User: The target is a C40 family peptidase from Thermobifida.

Target sequence: MFCSEGFGRSQRDNTPRLIGRAATTFSALALAATVSVATATPVTGAAHRADPGAESAQEEQHVRGNRNGDRGSSTAEEALRHAESRIGAPYRWGAAGPNAFDCSGLVQWSYRQAGVTLKRTTRGQVTQGQPVSRSDLRPGDLVFFYSGPSHVGIYVGGDKMIHSPNSGKRVQIVPMAHHYDRNFHSARRVA

Starting minibinder sequence: DYDYYYIDKEYRSEIIQELKEGGKRAALDFLREMEEAYQRMPPNDRAGFRRYRDDMLRKIRPYL

Folding the sequences together gives this model.
């Protein structure tokens, strides 16, 4: 499973912790989501094209371009709407929707609804699209965490992401501040 | 029947590719993660998951 959090993976790469079963130290203490999510997405804004580097693309069309990333492309925003429609769906290892998801399954399913084909696993997804720095995130960007990486979500703007976290939890929007930012691995723009 | 107990075919294929790239270490990590998933799994899903686990164990054994 590539959507594990808190497996005792320190910031150092892979610790081999195959020694017997984990003590049941991880209560799947739910973020039993107060799912008040339906509203807090300021992900709307003017449409924007993907991609830097096309300076033959008219810079003047980019004058109002969203460098600060409070908007994604129309495709990315469509994928986000699909992901948000799944808030409250249970985490299930190996699932890719529509009724249950692991972390990369939610990402893949959401973007497939928007016409974008992504790889199925977190390690596959981290190789797709273009790299994006933490400070350049836009809604719809994939955000990756821990060594490997072993976890993925979709940035929704406002320093928040939507993800399917782990067994016993549900698809939810969470702030990235603190824990997730301390474990930030990389980000990718796939639309 | 479970709405998702059938593990996605792409997931299986990509796991095998990752095992080829990561060798024994990747296989050990995957085994640990499968066992943790099993321990957290609702009872109704466990029979289907055991079938998947046994199938994956056969496929990852060469990398152990």
């Amino acid at each position: 499973m590539f959507c594990s959090e808190g497996f005792g993976r320190s910031q150092r790469d892979n610790t081999p912790r195959l020694i017997g079963r984990a003590a049941t130290t991880f209560s799947a203490l739910a973020l039993a989501a107060t799912v008040s999510v339906a509203t807090a997405t300021p992900v709307t804004g003017a449409a924007h094209r993907a991609d830097p580097g096309a300076e033959s693309a008219q810079e003047e069309q980019h004058v109002r371009g969203n460098r600060n990333g409070d908007r994604g492309s129309s495709t990315a925003e469509e994928a986000l709407r699909h992901a948000e429609s799944r808030i409250g769906a249970p985490y299930r290892w190996g699932a890719a929707g529509p009724n249950a998801f692991d972390c990369s399954g939610l990402v893949q399913w959401s973007y497939r609804q928007a016409g974008v084909t992504l790889k199925r696993t977190t390690r596959g997804q981290v190789t797709q699209g273009q790299p994006v720095s933490r400070s350049d995130l836009r809604p719809g960007d994939l955000v990756f965490f821990y060594s490997g990486p072993s976890h993925v979500g979709i940035y929704v703007g406002g320093d928040k992401m939507i993800h399917s976290p782990n067994s016993g939890k549900r698809v939810q929007i969470v702030p990235m501040a603190h824990h997730y930012d301390r474990n930030f691995h990389s980000a990718r723009r796939v639309a | 029947d479970y709405d998702y107990y059938y593990i996605d075919k792409e997931y299986r294929s990509e796991i095998i590719q990752e095992l080829k790239e990561g060798g024994k270490r990747a296989a050990l990590d995957f085994l640990r993660e499968m066992e943790e998933a099993y321990q957290r799994m609702p009872p109704n899903d466990r029979a289907g998951f055991r079938r998947y686990r046994d199938d994956m164990l056969r496929k990852i054994r060469p990398y152990l």

Reply: All structures and outcomes here come from computational predictions of the interface, not from measurements.

User: The first round replaces binder residues R to L at position 12 and F to L at position 49. The starting design has no reliable pose, so their contacts are unknown. What is the predicted consequence?

Reply: Reduced binding is predicted. The variant has no reliable pose either, so contacts cannot explain the drop. The starting design remains the parent sequence.

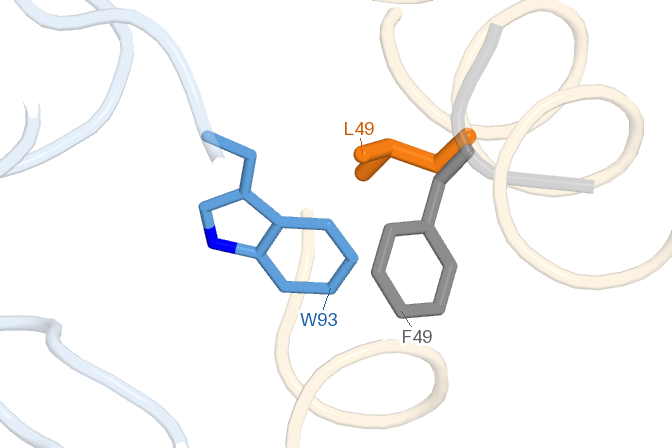
F to L at position 49 near target W93, with old side chains gray, new ones orange and target residues blue. Each close-up shows one of several predicted models, with close polar atoms joined by dashes; the description keeps to bonds found in a majority of the models.

User: Is Y to F at position 4, whose contacts are also unknown, an improvement or a regression?

Reply: Neither; it is predicted to perform on par. Binder F4 makes no consistent target contact, and the parent sequence stays.

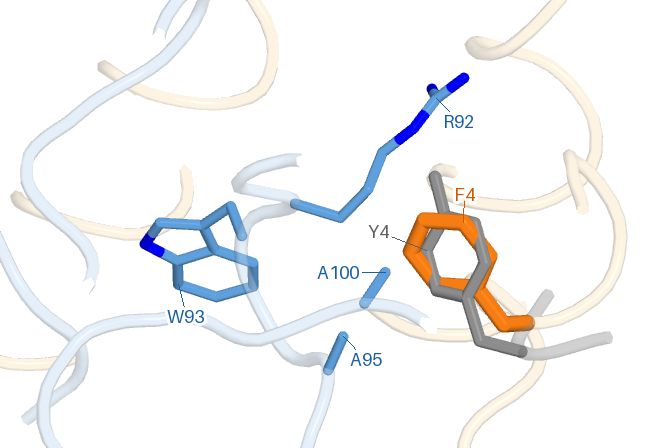
Y to F at position 4, with target R92, W93 and A95.

User: Is binding preserved with Y to F at position 11 and R to S at position 25, again without known contacts?

Reply: Yes, predicted binding is essentially preserved. Binder F11 rests against target F2, W93, G94, R120 and T121, while S25 finds no steady partner. These contacts bring no clear gain, so neither replacement is kept.

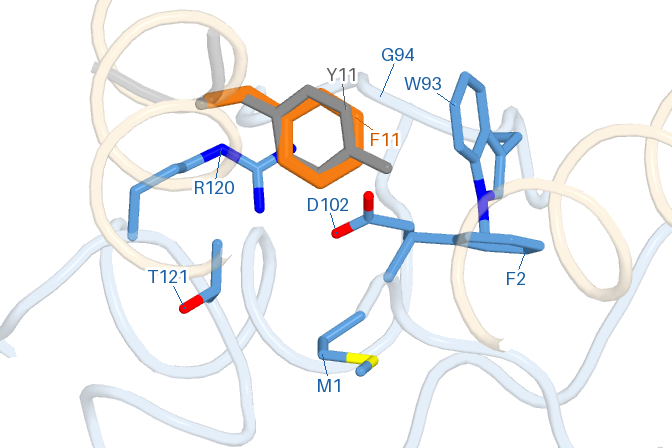
Y to F at position 11, with target F2, W93, G94, R120 and T121.

User: Could I to S at position 7, I to E at position 15 and F to Y at position 30 weaken the interaction? None of the old residues is reliably placed.

Reply: Yes, the predictions suggest they weaken it. With three replacements and still no dependable pose, the cause is unclear. All are dropped.

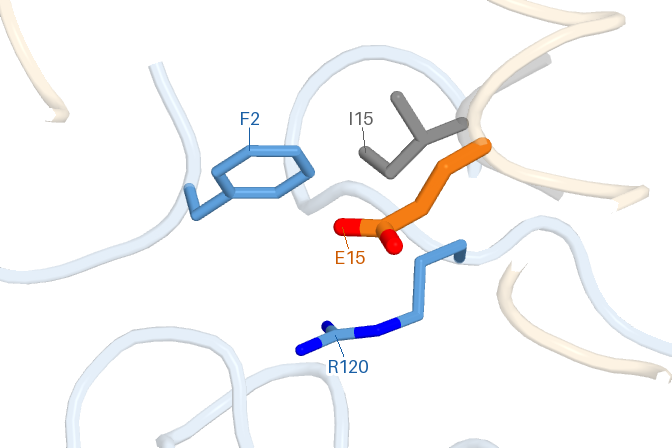
I to E at position 15, with target F2 and R120.

User: Do D to T at position 8 and Y to F at positions 38 and 52, all without known contacts, bring stronger binding?

Reply: No; predicted binding roughly matches the parent sequence, which stays. The pose remains too uncertain to interpret.

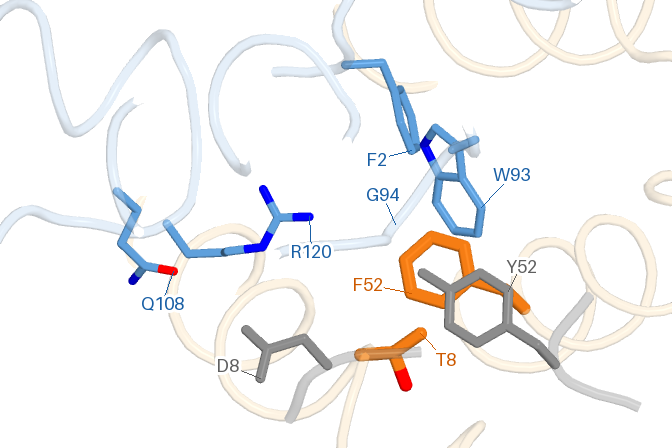
D to T at position 8 and Y to F at position 52, with target F2, W93 and G94.

User: What follows from D to L at position 8 with F to Y at position 30, whose contacts are likewise unresolved?

Reply: Enhanced binding is predicted, and this becomes the parent sequence. Binder L8, in the first helix, lies against target F2 and G94. Y30, in the second, meets target M1, F2 and W93. Leucine plausibly suits this nonpolar patch better than charged aspartate, though neither replacement is tested alone.

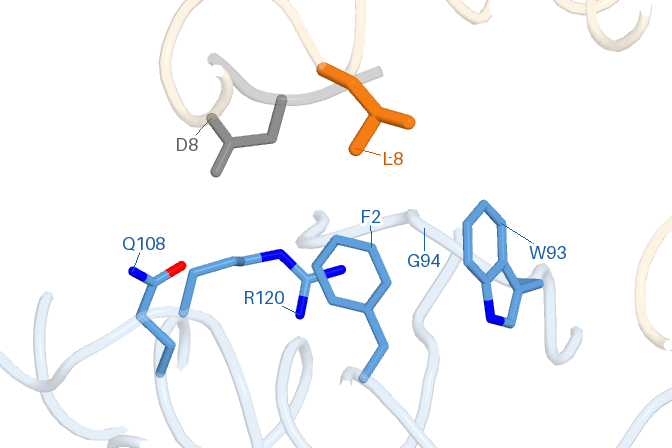
D to L at position 8, with target F2, W93 and G94.

User: Next come L to N at position 8, Y to W at position 11 and Y to F at position 30. L8 and Y30 cover that patch, while binder Y11 hydrogen-bonds to target Q108 and touches R120. Improvement or regression?

Reply: A predicted regression, so the parent sequence stays. Binder N8 has no steady contact, W11 touches target A96, R112 and R120, and F30 keeps F2 and W93 but loses M1. The pose shifts: binder E14 trades target K119 for a hydrogen bond to Q108, and binder E18 and L19 leave M1. Poorer coverage of the nonpolar patch may be responsible.

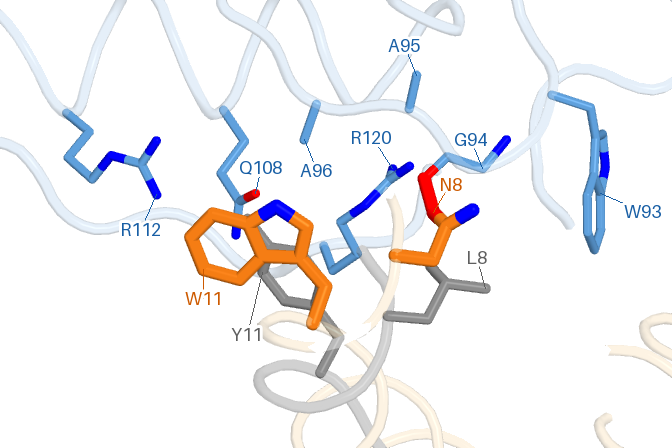
Y to W at position 11 and L to N at position 8, with target G94, A96, R112 and R120.

User: Is binding preserved with L to G at position 8 and R to Q at position 40? Binder L8 touches target F2 and G94; binder R40 contacts and hydrogen-bonds to target E5 and S167.

Reply: No, predicted binding falls sharply, and no reliable pose remains. Glycine removes a packing side chain and can destabilize a helix, while glutamine lacks arginine's reach and charge. Either could matter, and both are discarded.

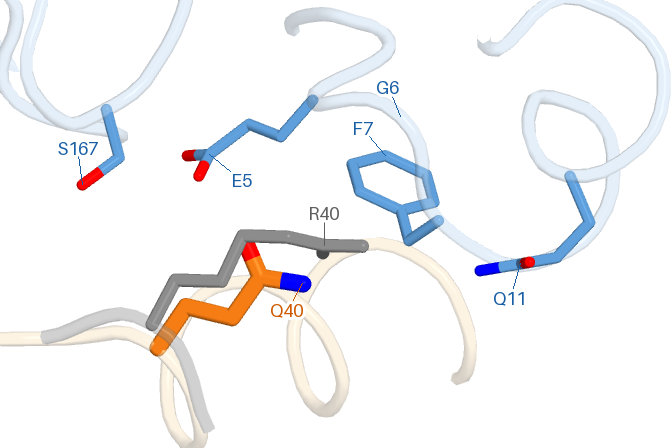
R to Q at position 40, with target E5 and S167.

User: Could F to L at position 49 alone weaken the interaction? Binder F49, in the third helix, leans on target W93.

Reply: Yes, it likely weakens it greatly, and the model no longer places the binder confidently. This parent sequence may depend on the larger ring against W93, and it keeps F49.

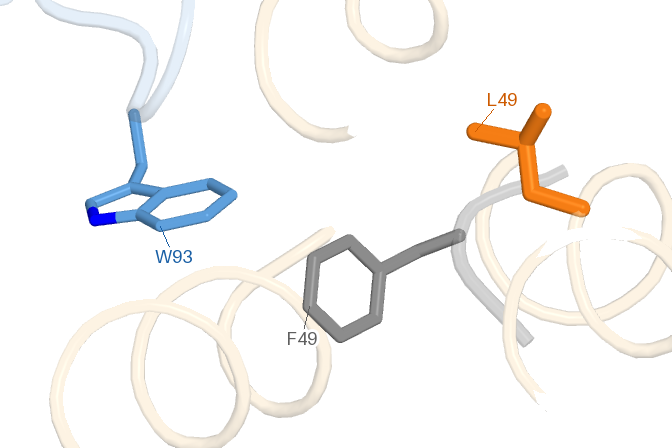
F to L at position 49, with target W93.

User: Does I to E at position 15 bring stronger binding? Binder I15 sits against target F2.

Reply: No, predicted binding weakens greatly and the pose becomes uncertain. A carboxylate is probably a poor neighbor for that nonpolar ring, so isoleucine stays.

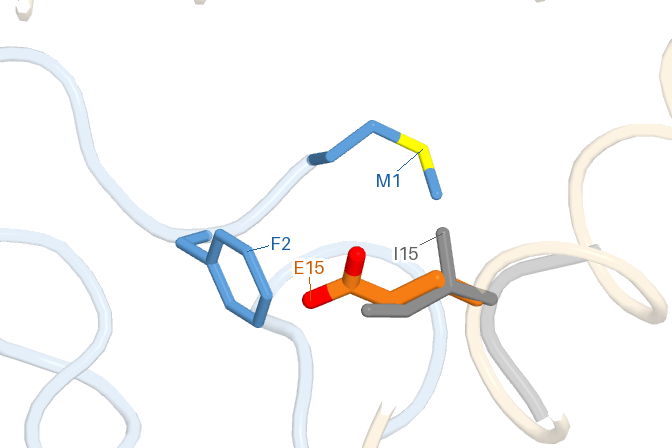
I to E at position 15, with target M1 and F2.

User: What is the consequence of A to P at position 47, where the binder has no steady target contact?

Reply: Greatly reduced binding is predicted, with no dependable pose. Proline lacks the backbone NH used in helical hydrogen bonds and may distort the binder's third helix. It is not kept.

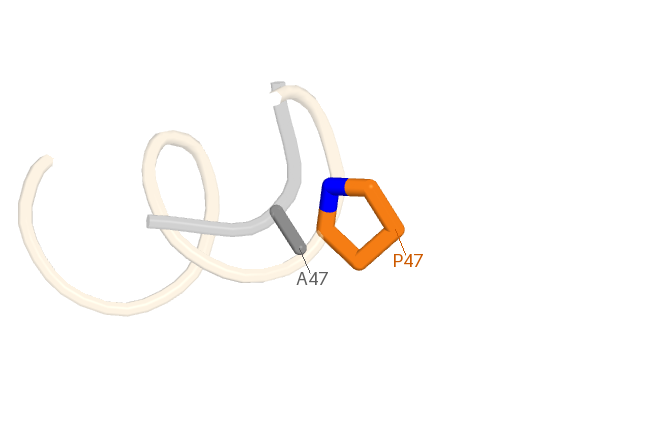
A to P at position 47, with no target residue close enough to draw.

User: Is I to A at position 15 with Y to L at position 30 an improvement or a regression? Both old residues touch target F2, and Y30 also meets M1 and W93.

Reply: A large predicted regression, again without a reliable pose. Both side chains shrink, which probably leaves the nonpolar patch poorly covered, although their effects cannot be separated. The parent sequence stands.

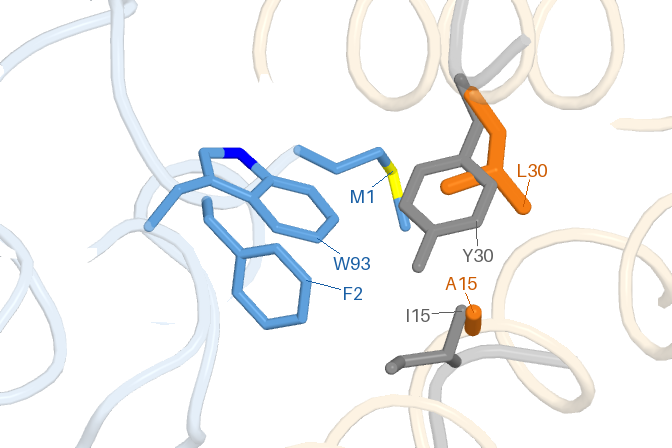
Y to L at position 30 and I to A at position 15, with target M1, F2 and W93.

User: Is binding preserved with Y to Q at position 11, M to L at position 34 and F to L at position 49? Binder Y11 contacts target Q108 and R120, while M34 and F49 touch target W93.

Reply: It is predicted to be preserved and improved, giving a new parent sequence. Binder Q11 hydrogen-bonds to target R120 and the G94 backbone, and both leucines touch W93. In a shifted pose, binder Y4 takes over from Y2 at target R92, I15 reaches R120, E14 trades K119 for a hydrogen bond to Q108, and E18 leaves M1.

Glutamine's amide both donates and accepts hydrogen bonds, which may suit this spot, but no replacement can take sole credit. L49 alone is predicted to be harmful in the previous parent sequence, so its effect evidently depends on context.

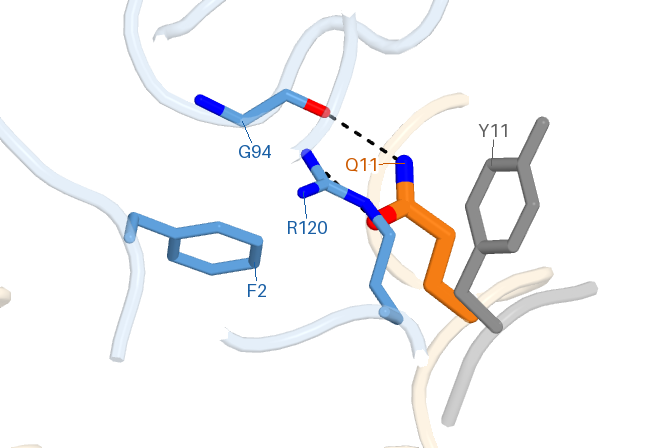
Y to Q at position 11, with target F2, G94 and R120.

User: Could I to S at position 7 weaken the interaction? Binder I7, in the first helix, has no consistent target contact.

Reply: Unlikely; it is predicted to strengthen it greatly, and this becomes the parent sequence. Binder S7 has no steady contact either, but the pose shifts: binder E33 gains a hydrogen bond to target W93, while L49 leaves that ring. The effect appears indirect, perhaps because a small polar residue lets the helix settle differently. Its appearance in the fourth round, alongside E15, may have masked a benefit.

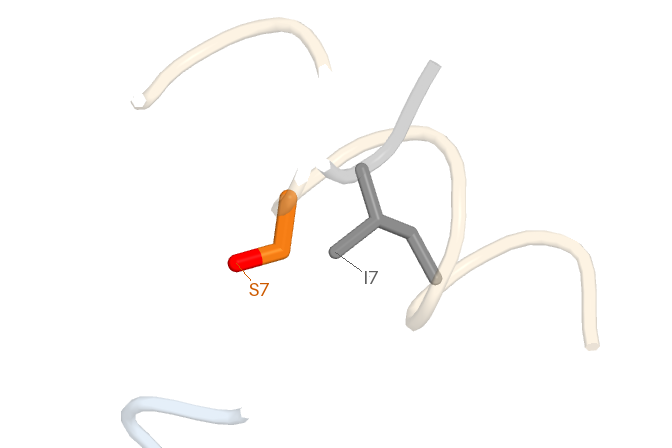
I to S at position 7, with no target residue close enough to draw.

User: Do I to E at position 15 and R to M at position 40 bring stronger binding? Binder I15 now touches target M1 and R120, and R40 has no steady partner.

Reply: No, predicted binding weakens greatly, so both are dropped. Binder E15 keeps only M1, and M40 grazes target I19. As the pose shifts, binder Y4 reaches target G94, and S7 hydrogen-bonds to its backbone and to R120. However, binder Q11 loses its G94 bond and R120 packing, and E14 loses its Q108 bond. The new contacts apparently do not compensate.

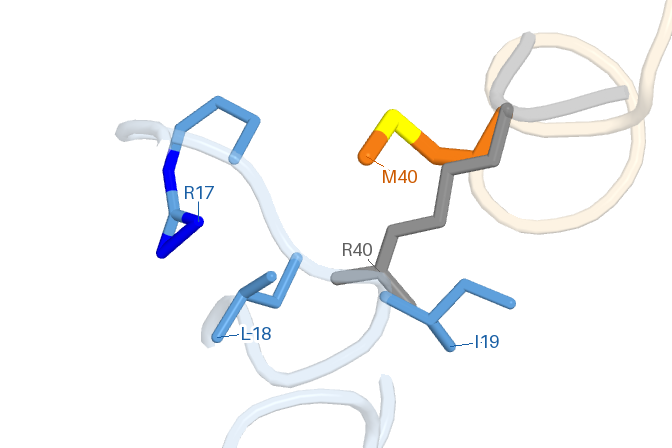
R to M at position 40, with target R17, L18 and I19.

User: What follows from I to E at position 15 alone, where isoleucine meets target M1 and R120?

Reply: Greatly reduced binding is predicted. Binder E15 only brushes target M1, F2 and T121, and the same contacts are gained and lost elsewhere, so this replacement suffices to explain the previous round. Even with R120 nearby, the site seems to want nonpolar bulk rather than negative charge. I15 stays.

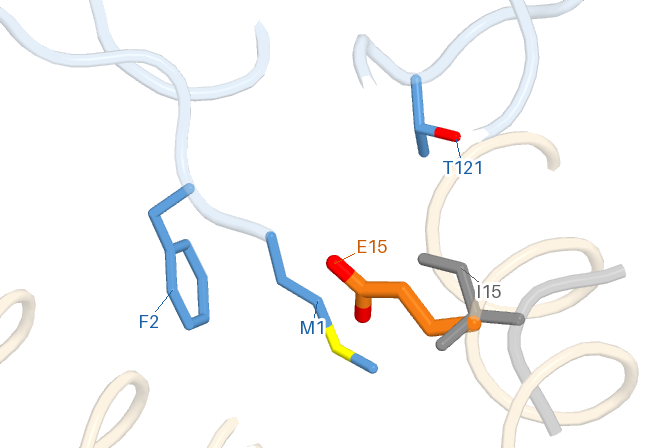
I to E at position 15, with target M1, F2 and T121.

User: Take Q to Y at position 11, Y to L at position 30 and L to M at position 34. Binder Q11 bonds to target G94 and R120, Y30 covers M1, F2 and W93, and L34 touches W93. Improvement or regression?

Reply: A large predicted regression, with no trustworthy pose, so none is kept. Losing the glutamine's hydrogen bonds or the aromatic ring could each contribute. Both variants with L30 fare badly, but each carries other replacements.

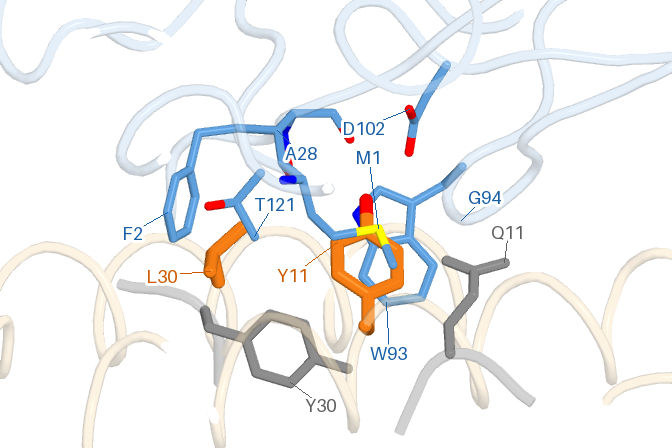
Q to Y at position 11 and Y to L at position 30, with target M1, F2, W93 and G94.

User: Is binding preserved with Q to E at position 17, D to A at position 29 and Y to F at position 52? Only binder D29 has a steady contact, a salt bridge with target R123.

Reply: Yes, predicted binding is essentially preserved, and the parent sequence stays. Binder A29 only grazes R123, while E17 and F52 have no steady contacts. The salt bridge therefore looks dispensable, unless the other replacements offset its loss.

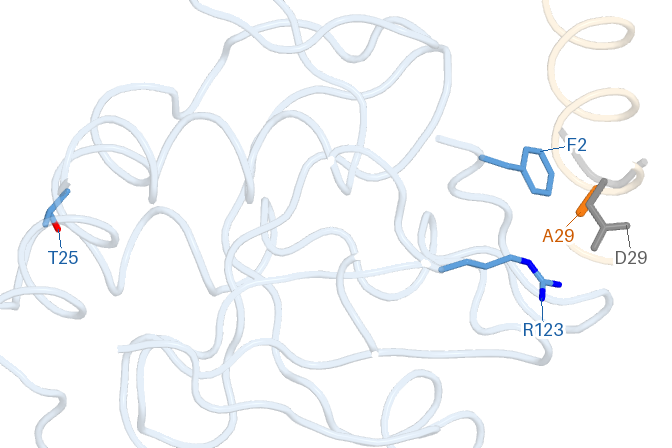
D to A at position 29, with target F2, T25 and R123.

User: Which design is best overall, and what does this target want?

Reply: The best comes from the fourteenth round, with a confidently modelled interface and far better predicted binding than the start. It carries S7, L8, Q11, Y30, L34 and L49.

Final sequence: DYDYYYSLKEQRSEIIQELKEGGKRAALDYLRELEEAYQRMPPNDRAGLRRYRDDMLRKIRPYL

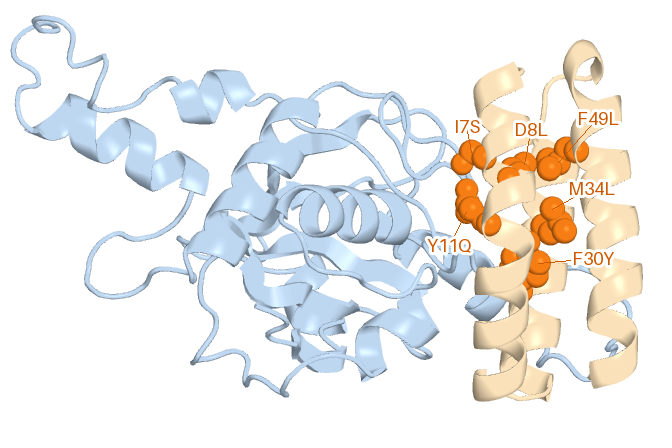
The final complex, with the target pale blue, the binder pale orange and side chains that differ from the start as orange spheres.

The predictions favor nonpolar and aromatic side chains over the target loops bearing M1, F2, W93 and G94. Binder L8 meets G94, I15 meets M1 and R120, Y30 spans M1, F2 and W93, and L34 and A37 adjoin W93. Binder Y4 lies against target R92 and A95 and hydrogen-bonds to the W93 backbone.

Around these, they favor hydrogen-bonding side chains: binder Q11 to target G94 and R120, E14 to Q108, E18 to R120 and T121, and E33 to W93. Binder D1, E21 and D29 form salt bridges with target R92, K119 and R123, respectively, though the last appears optional and the others are untested. At binder position 7, serine is strongly favored over isoleucine despite lacking steady contact.

The predictions most clearly disfavor glutamate at binder position 15 and proline at 47. Smaller side chains at 8 and 30 also look risky, on evidence from combined replacements, and leucine at 49 is tolerated only in some sequence contexts.